Q: The target is the bacterial molybdopterin synthase sulfur carrier subunit: MQIAVHCYGATRLHTGSDTLMLSLPEPATVADALAALASRSEAFAALLKQCAVAIGDELVRRTHPLKPGDELALLPPVAGG

The starting nanobody is: EVQLVESGGGVVQPGGSLRLSCAASGSTISGYLMAWYRQAPGKQRELVALIMPNGGAWSADSVKGRFTISRVNAKDTVYLQMNSLRPEDTALYYCYMIDIDSDDDEDYWGQGTLVTVSS

A model of the two together, with the target as the first chain:
Amino acid sequence: MQIAVHCYGATRLHTGSDTLMLSLPEPATVADALAALASRSEAFAALLKQCAVAIGDELVRRTHPLKPGDELALLPPVAGG
Amino acid sequence: EVQLVESGGGVVQPGGSLRLSCAASGSTISGYLMAWYRQAPGKQRELVALIMPNGGAWSADSVKGRFTISRVNAKDTVYLQMNSLRPEDTALYYCYMIDIDSDDDEDYWGQGTLVTVSS
């Protein structure tokens, strides 16, 4: 399945883009998407552990099941971190 | 039973400030992500700010630099300090609580506190 990822704040430094696409096998969860992103570097993996994740305006758990075409927002902390 | 009770809403002039409070009962807020949402009349509900269990905070671009979320775990209370208020900030503000690392489907909403910004 194809998942769009919207990168905010410091996450853009690690992806080089405002948006990227992930291809994930079905079934997949938010945790699976985060693991695929985390493989890009150790620094990104550490940042992703501190991020909240949203689909639209809904904050989602790591165990949240993904649907094809879901758009994930990575919401990193902005205060000093 | 878990309850979230918001307070601190009211009527304020543009440029003014308000501080919203959300008191949790029936659970500690420790270990939970806490957030504020808002819904203006005729609009969809939107995420305004969140604070992670460890204190890391995020706020939407529309309120960045003006709104500050904080938490006091010893009081089981989350705050939203709203400065430089604008008419477009007029909305019903909701407190939200979720364990983002849990497998259960439980999340909790407050009933809301009304904020009106008008001249």
């Amino acid at each position: 399945m194809q998942i769009a990822v919207h990168c905010y704040g410091a996450t853009r430094l690690h992806t080089g883009s405002d948006t990227l696409m992930l291809s994930l096998p079905e079934p997949a969860t938010v945790a699976d998407a985060l693991a695929a992103l985390a493989s890009r570097s150790e620094a990104f993996a550490a940042l992703l552990k501190q991020c909240a994740v949203a689909i639209g305006d809904e904050l989602v758990r790591r165990t949240h099941p993904l649907k094809p075409g879901d758009e994930l927002a990575l919401l990193p902390p902005v205060a000093g971190g | 039973e878990v309850q979230l009770v918001e307070s601190g809403g009211g009527v304020v002039q543009p440029g003014g400030s308000l501080r919203l409070s959300c008191a949790a009962s029936g659970s500690t807020i420790s270990g939970y992500l806490m957030a504020w949402y808002r819904q203006a009349p005729g609009k969809q509900r939107e995420l305004v700010a969140l604070i992670m269990p460890n204190g890391g905070a995020w706020s939407a671009d529309s309120v960045k630099g003006r709104f500050t979320i904080s938490r006091v775990n010893a009081k089981d209370t989350v705050y939203l300090q709203m400065n430089s208020l604008r008419p477009e900030d007029t909305a019903l503000y909701y407190c939200y609580m979720i364990d983002i690392d849990s497998d259960d489907d439980e999340d909790y909403w407050g009933q809301g506190t009304l904020v009106t910004v008008s001249s």

A: All structures and binding effects discussed here are computed, not measured.

Q: In the nanobody's CDR3, D101 grazes target R62, D104 has a backbone hydrogen bond with target R61, and D107 has no steady partner. Would switching to D101Y/D104Q/D107K improve binding?

A: Yes, a large predicted improvement, making this the current lead. K107 forms a salt bridge with target E58, Y101 grazes target K49 and R62, and Q104 only brushes target R61. Binder I98 shifts from target R61 to V60, and binder S102 gains a backbone hydrogen bond to target T63. Better charge matching may help, but this mutant cannot apportion the credit.

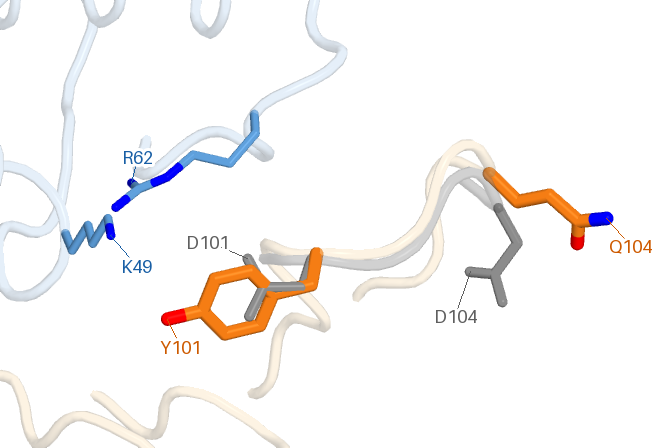
D101Y and D104Q, with old side chains gray, new ones orange, and target K49 and R62 blue. In every panel, a dashed line is a polar contact in that particular model; the discussion ignores those that don't recur across predictions.

Q: M52 in CDR2 rests against target C51 and A52. M52F: good idea or bad idea for binding?

A: Bad idea; predicted binding drops sharply. No reliable complex emerges, perhaps because a rigid ring cannot fit where flexible methionine does.

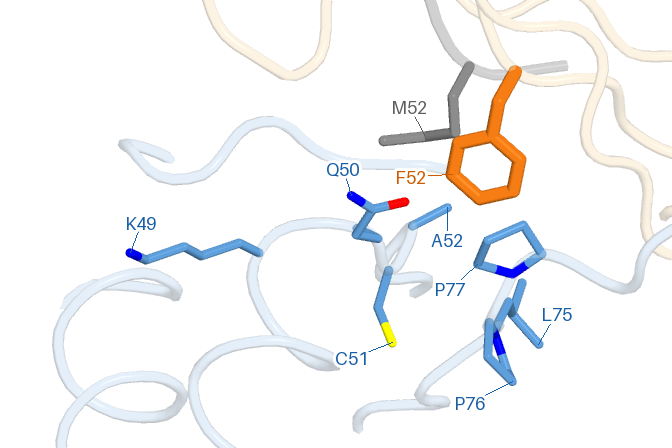
M52F near target C51, A52 and P77.

Q: L33 in CDR1 brushes target A52 and L59. In CDR3, Y101 grazes target K49 and R62, and S102's backbone bonds to target T63. Is binding impaired by L33Y/Y101W/S102H?

A: Yes, severely, in the prediction, with no dependable binding position. All three side chains grow, so crowding is possible.

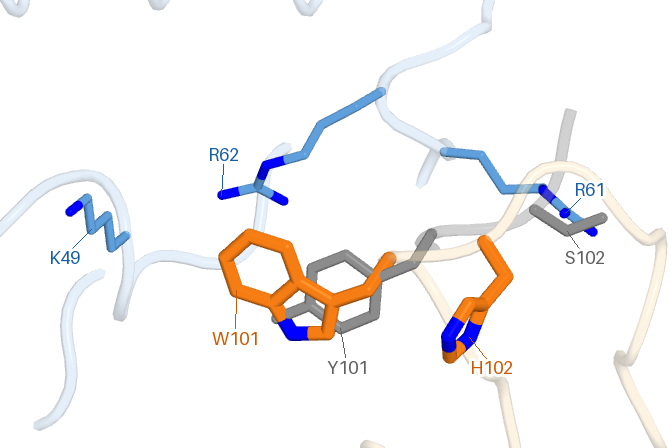
Y101W and S102H with target K49, R61 and R62.

Q: L50 in CDR2 sits on target A52, L59 and L75. Would swapping the current lead for L50F improve binding?

A: Yes, a predicted improvement, and it becomes the current lead. F50 keeps those partners, and its ring probably covers this hydrophobic patch more fully. Nearby packing rearranges: binder L33 settles against target L59 as binder Y37 and Y96 ease off it, and binder M52 trades target A52 for P77.

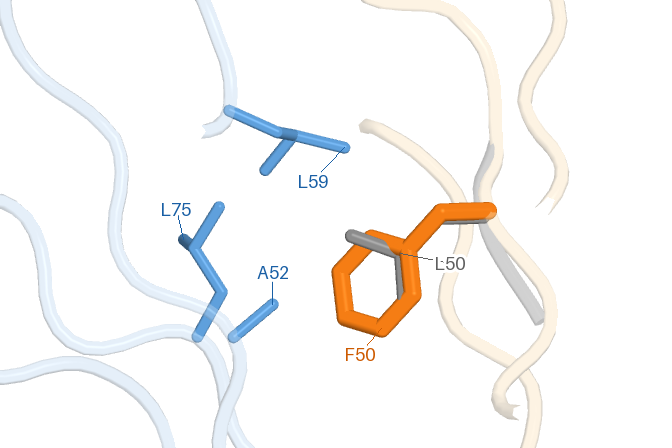
L50F with target A52, L59 and L75.

Q: In CDR3, S102's backbone bonds to target T63, D103 skims target R61 and T63, and D105 salt-bridges target R61. Is S102Y/D103R/D105L a good idea?

A: A bad one; computed binding falls steeply, and no convincing complex forms. Removing two acids and adding arginine near the target's arginines may spoil the charge match.

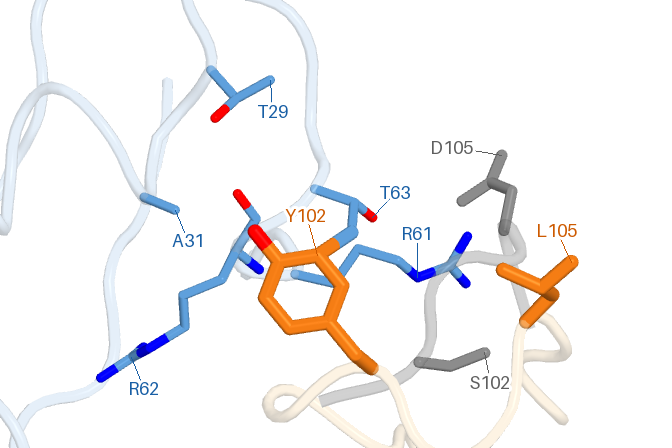
S102Y and D105L near target R61, R62 and T63.

Q: F50 covers the target's hydrophobic patch, I98 in CDR3 leans on target V60, and D103 skims target R61 and T63. Does F50S/I98V/D103Y impair binding?

A: Yes, it is predicted to be badly impaired. The binder's placement is uncertain, but shrinking two hydrophobic side chains plausibly costs packing.

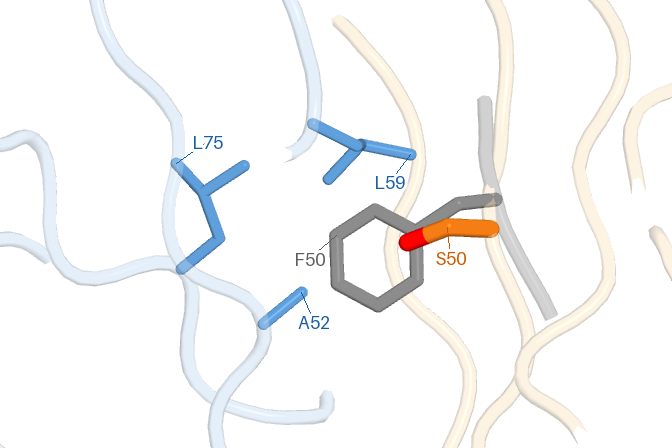
F50S with target A52, L59 and L75.

Q: Would D103T alone, at that light contact with target R61 and T63, improve on the current lead?

A: No, it's a lateral change in predicted binding and is not kept. Threonine skims the same residues, suggesting this acid is dispensable.

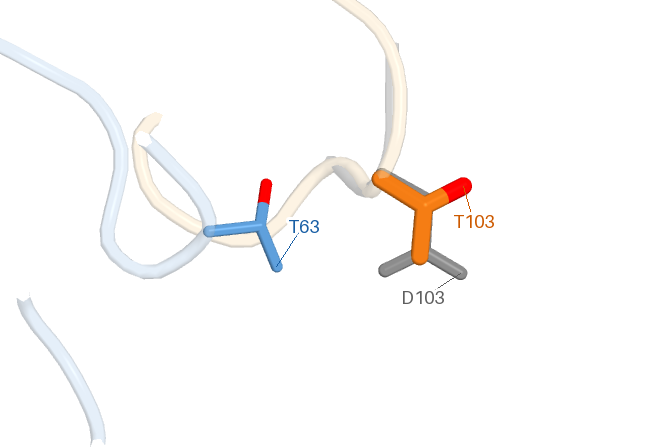
D103T beside target T63.

Q: Y96 in CDR3 hydrogen-bonds to the backbone of target L59. Y96R: good idea or bad?

A: Bad; expected affinity plunges, with no trustworthy complex. Arginine may be unable to reproduce tyrosine's fit and hydrogen bond.

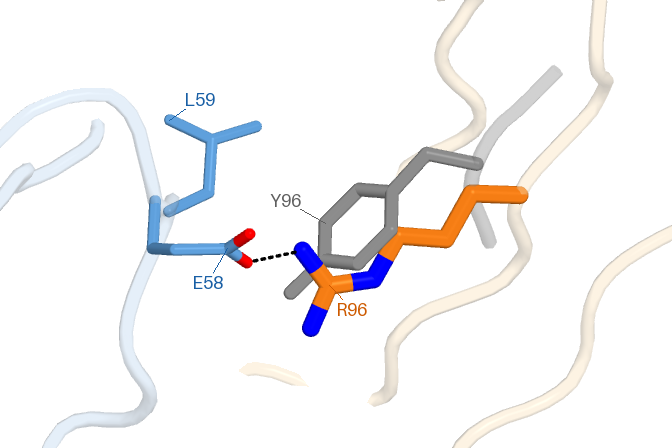
Y96R near target E58 and L59.

Q: G56 in CDR2 grazes target P77 and G80, S102's backbone bonds to target T63, and D105 pairs with target R61. Is binding impaired by G56V/S102W/D105E?

A: Yes, modelled binding is far weaker, without a settled arrangement. Added bulk or lost glycine flexibility could be responsible.

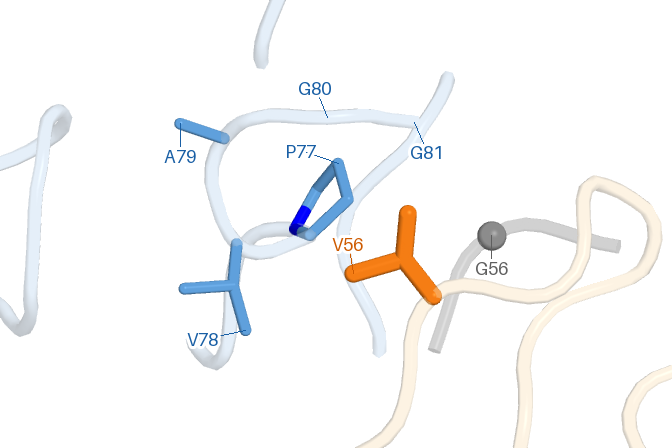
G56V alongside target P77 through G81.

Q: N54 in CDR2 has no steady partner, I100 in CDR3 bonds backbone to backbone with target R62, and D103 skims target R61 and T63. Would N54L/I100A/D103E be an upgrade?

A: No, a major predicted setback. No reliable complex is available to show which mutation is responsible.

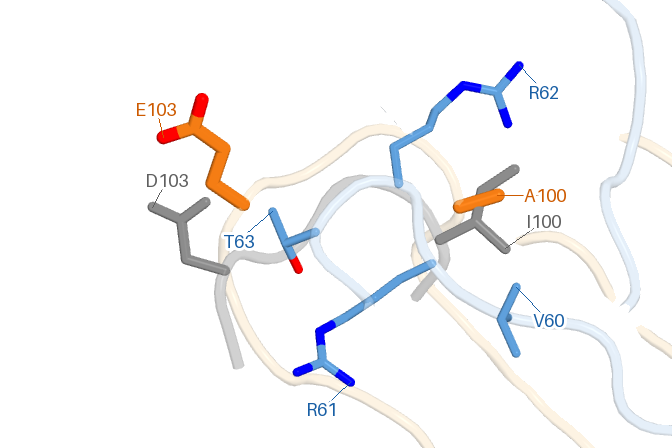
I100A and D103E with target V60 through T63.

Q: Y96 and I100 bond to the backbones of target L59 and R62, and D103 skims target R61 and T63. Is Y96F/I100L/D103E a good idea?

A: No; predicted binding drops. L100 keeps the backbone bond and E103 the light contacts, while F96 rests on target L59 without hydrogen bonding. The missing hydroxyl is a plausible cause, though not an isolated one.

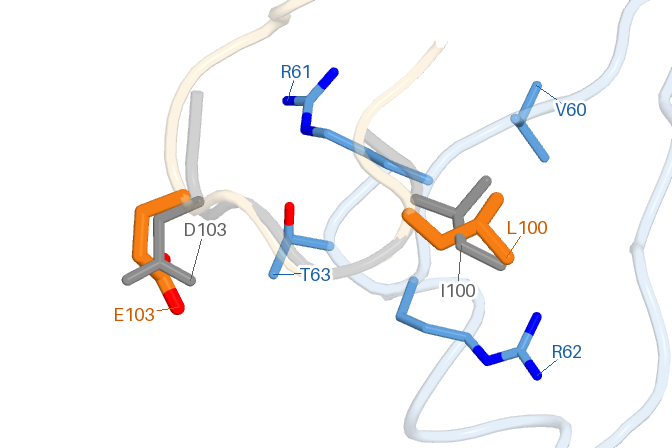
I100L and D103E with target V60 through T63.

Q: K107 in CDR3 salt-bridges target E58. Does K107F impair binding?

A: Yes, heavily, by prediction. F107 finds no steady partner, which suggests the charge pair matters considerably.

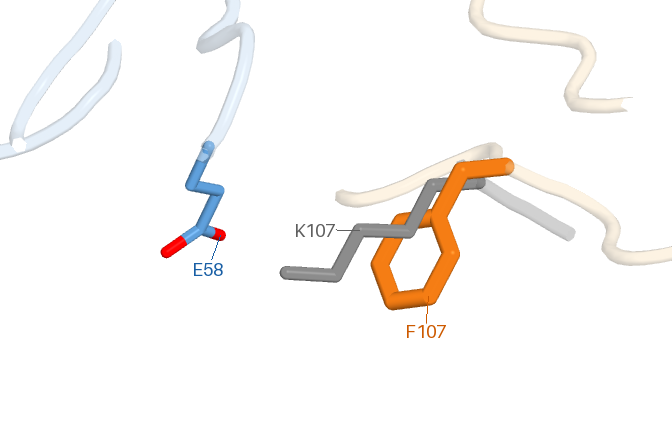
K107F and target E58.

Q: L33 lies against target L59, F50 covers the target's hydrophobic patch, and D105 pairs with target R61. Would L33I/F50H/D105H improve on the current lead?

A: No, a large computed setback, with no clear binding position. Histidine may be too polar for the patch, and it lacks aspartate's negative charge.

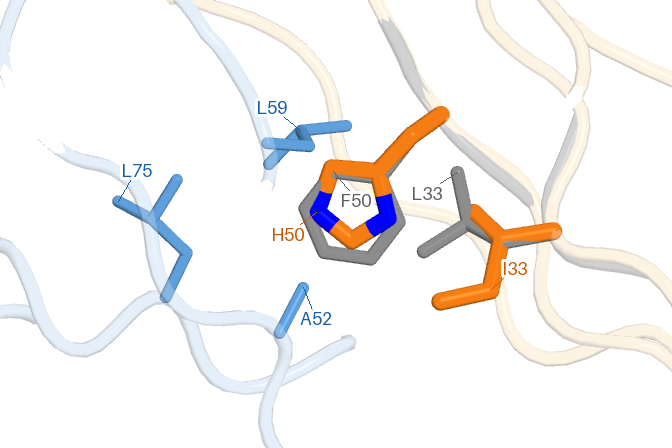
F50H and L33I, overlaid on the earlier design's pose, with target A52, L59 and L75.

Q: A57 in CDR2 bonds backbone to backbone with target V78, Y96 bonds to target L59, and Y101 grazes target K49 and R62. A57G/Y96Q/Y101D: good idea or bad?

A: Bad; predicted affinity falls sharply. G57 keeps its bond and D101 gains a salt bridge to target R62, but Q96 scarcely reaches target L59, and binder Y37 loses its hold on target D57. The losses seem to outweigh the new bridge.

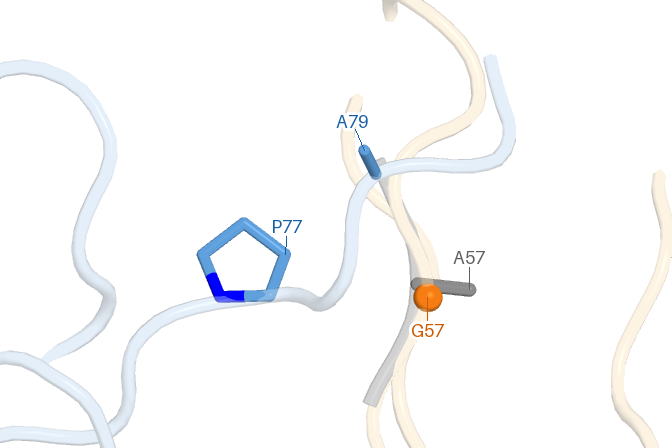
A57G near target P77 and A79.

Q: A57, Y96 and I100 bond to the backbones of target V78, L59 and R62, respectively. Is binding impaired by A57M/Y96L/I100F?

A: Yes, greatly, in the model, and no credible complex appears. Leucine lacks tyrosine's hydroxyl, and the two larger side chains may obstruct backbone pairing.

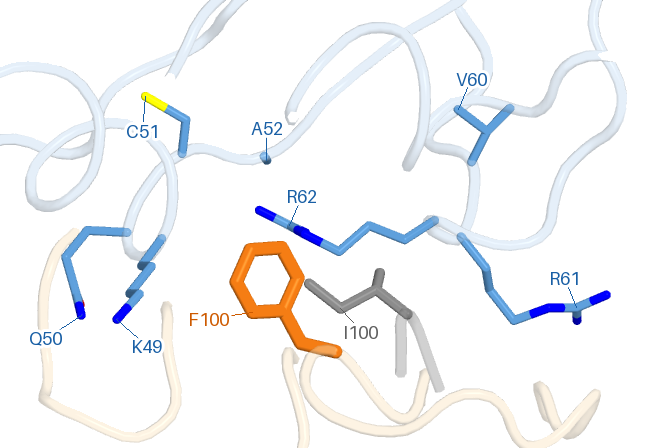
I100F near target Q50, V60 and R62.

Q: I98 leans on target V60. Would swapping the current lead for I98R help?

A: No, a severe predicted setback. R98 retains that contact, salt-bridges target E58 and bonds to the backbone of target L59, but also sits close to target R61. Repulsion and the cost of burying a charge may outweigh the added bonds.

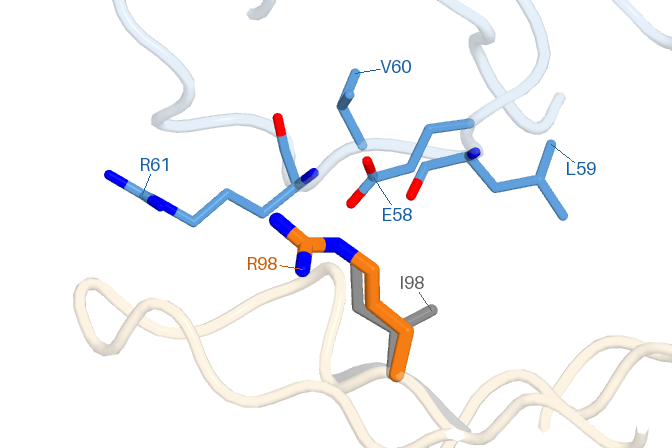
I98R with target E58 through R61.

Q: F50 covers the target's hydrophobic patch, while in CDR3, D99 brushes target R61 and D105 salt-bridges it. Is F50R/D99G/D105P a good idea?

A: A bad one; expected binding is far weaker, with no dependable placement. Charge on the patch, lost acids and altered loop shape could all contribute.

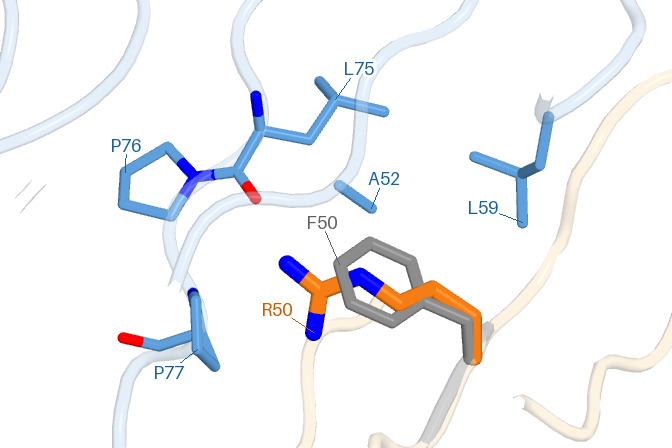
F50R, overlaid on the earlier design's pose, with target A52, L59 and L75.

Q: Binder S59 in CDR2 has no steady partner, S102's backbone bonds to target T63, and D103 skims target R61 and T63. Does S59K/S102A/D103T impair binding?

A: Not at all; predicted binding is enhanced, and this becomes the current lead. The contacts at these positions are unchanged and don't explain the gain. Since D103T alone is neutral, S59K, S102A or the combination probably accounts for it.

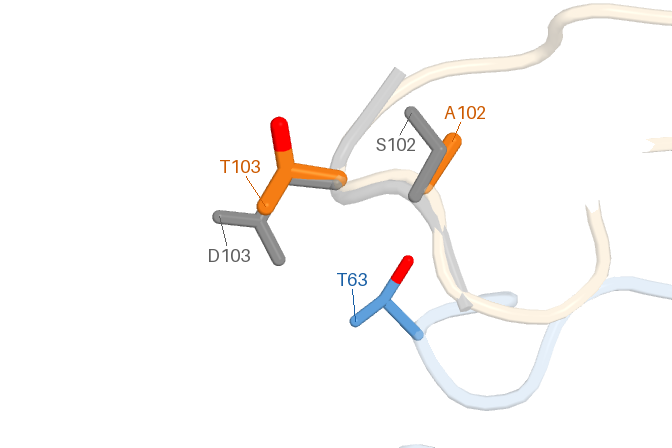
S102A and D103T beside target T63.

Q: In CDR2, M52 rests on target P77 and G55 grazes target G81, while Y96 in CDR3 bonds to target L59. Would M52Y/G55L/Y96I improve on the current lead?

A: No, a large predicted setback, without a reliable complex. Crowding in CDR2 and the lost Y96 hydrogen bond would both fit earlier mutants.

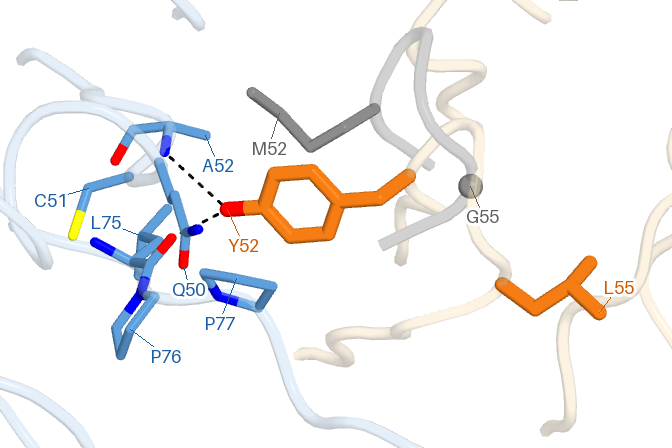
M52Y and G55L near target Q50, A52 and P77.

Q: Which design is best overall?

A: The one carrying L50F, S59K, D101Y, S102A, D103T, D104Q and D107K, which is predicted to bind far better than the start: EVQLVESGGGVVQPGGSLRLSCAASGSTISGYLMAWYRQAPGKQRELVAFIMPNGGAWKADSVKGRFTISRVNAKDTVYLQMNSLRPEDTALYYCYMIDIYATQDEKYWGQGTLVTVSS

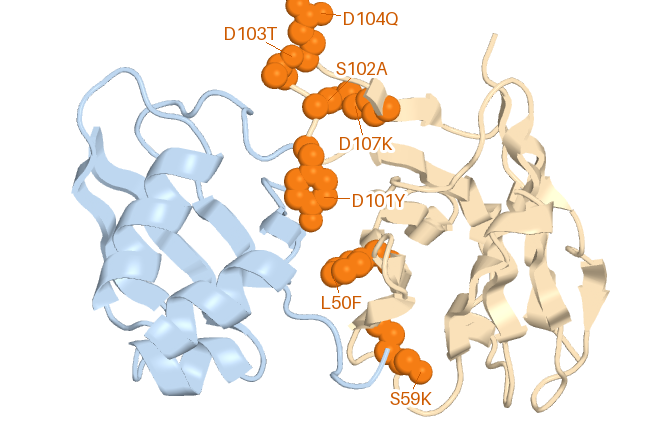
The final complex, with the target pale blue, the binder pale orange and side chains that differ from the start as orange spheres.

Q: What does this target want from a binder?

A: The predictions favor hydrophobic cover for target A52, L59 and L75, with phenylalanine at binder position 50 supported by L33, L47 and W58. They also favor flexible M52 against target P77 and nonpolar I98 against target V60.

Around that packing, they favor complementary charges: binder K107 with target E58, D105 with target R61, and framework R45 with target D57 and E58. Of these, only K107 is probed alone. Binder tyrosines Y37 and Y96 hydrogen-bond to the target's backbone, while the backbones of binder positions 57, 100 and 102 engage target V78, R62 and T63.

The predictions disfavor replacing binder Y96, losing the lysine at 107, a ring at 52, or arginine at 98, despite its extra bonds. Polar residues at 50 and bulky ones at 102 also look unfavorable, although that evidence comes only from combined mutations.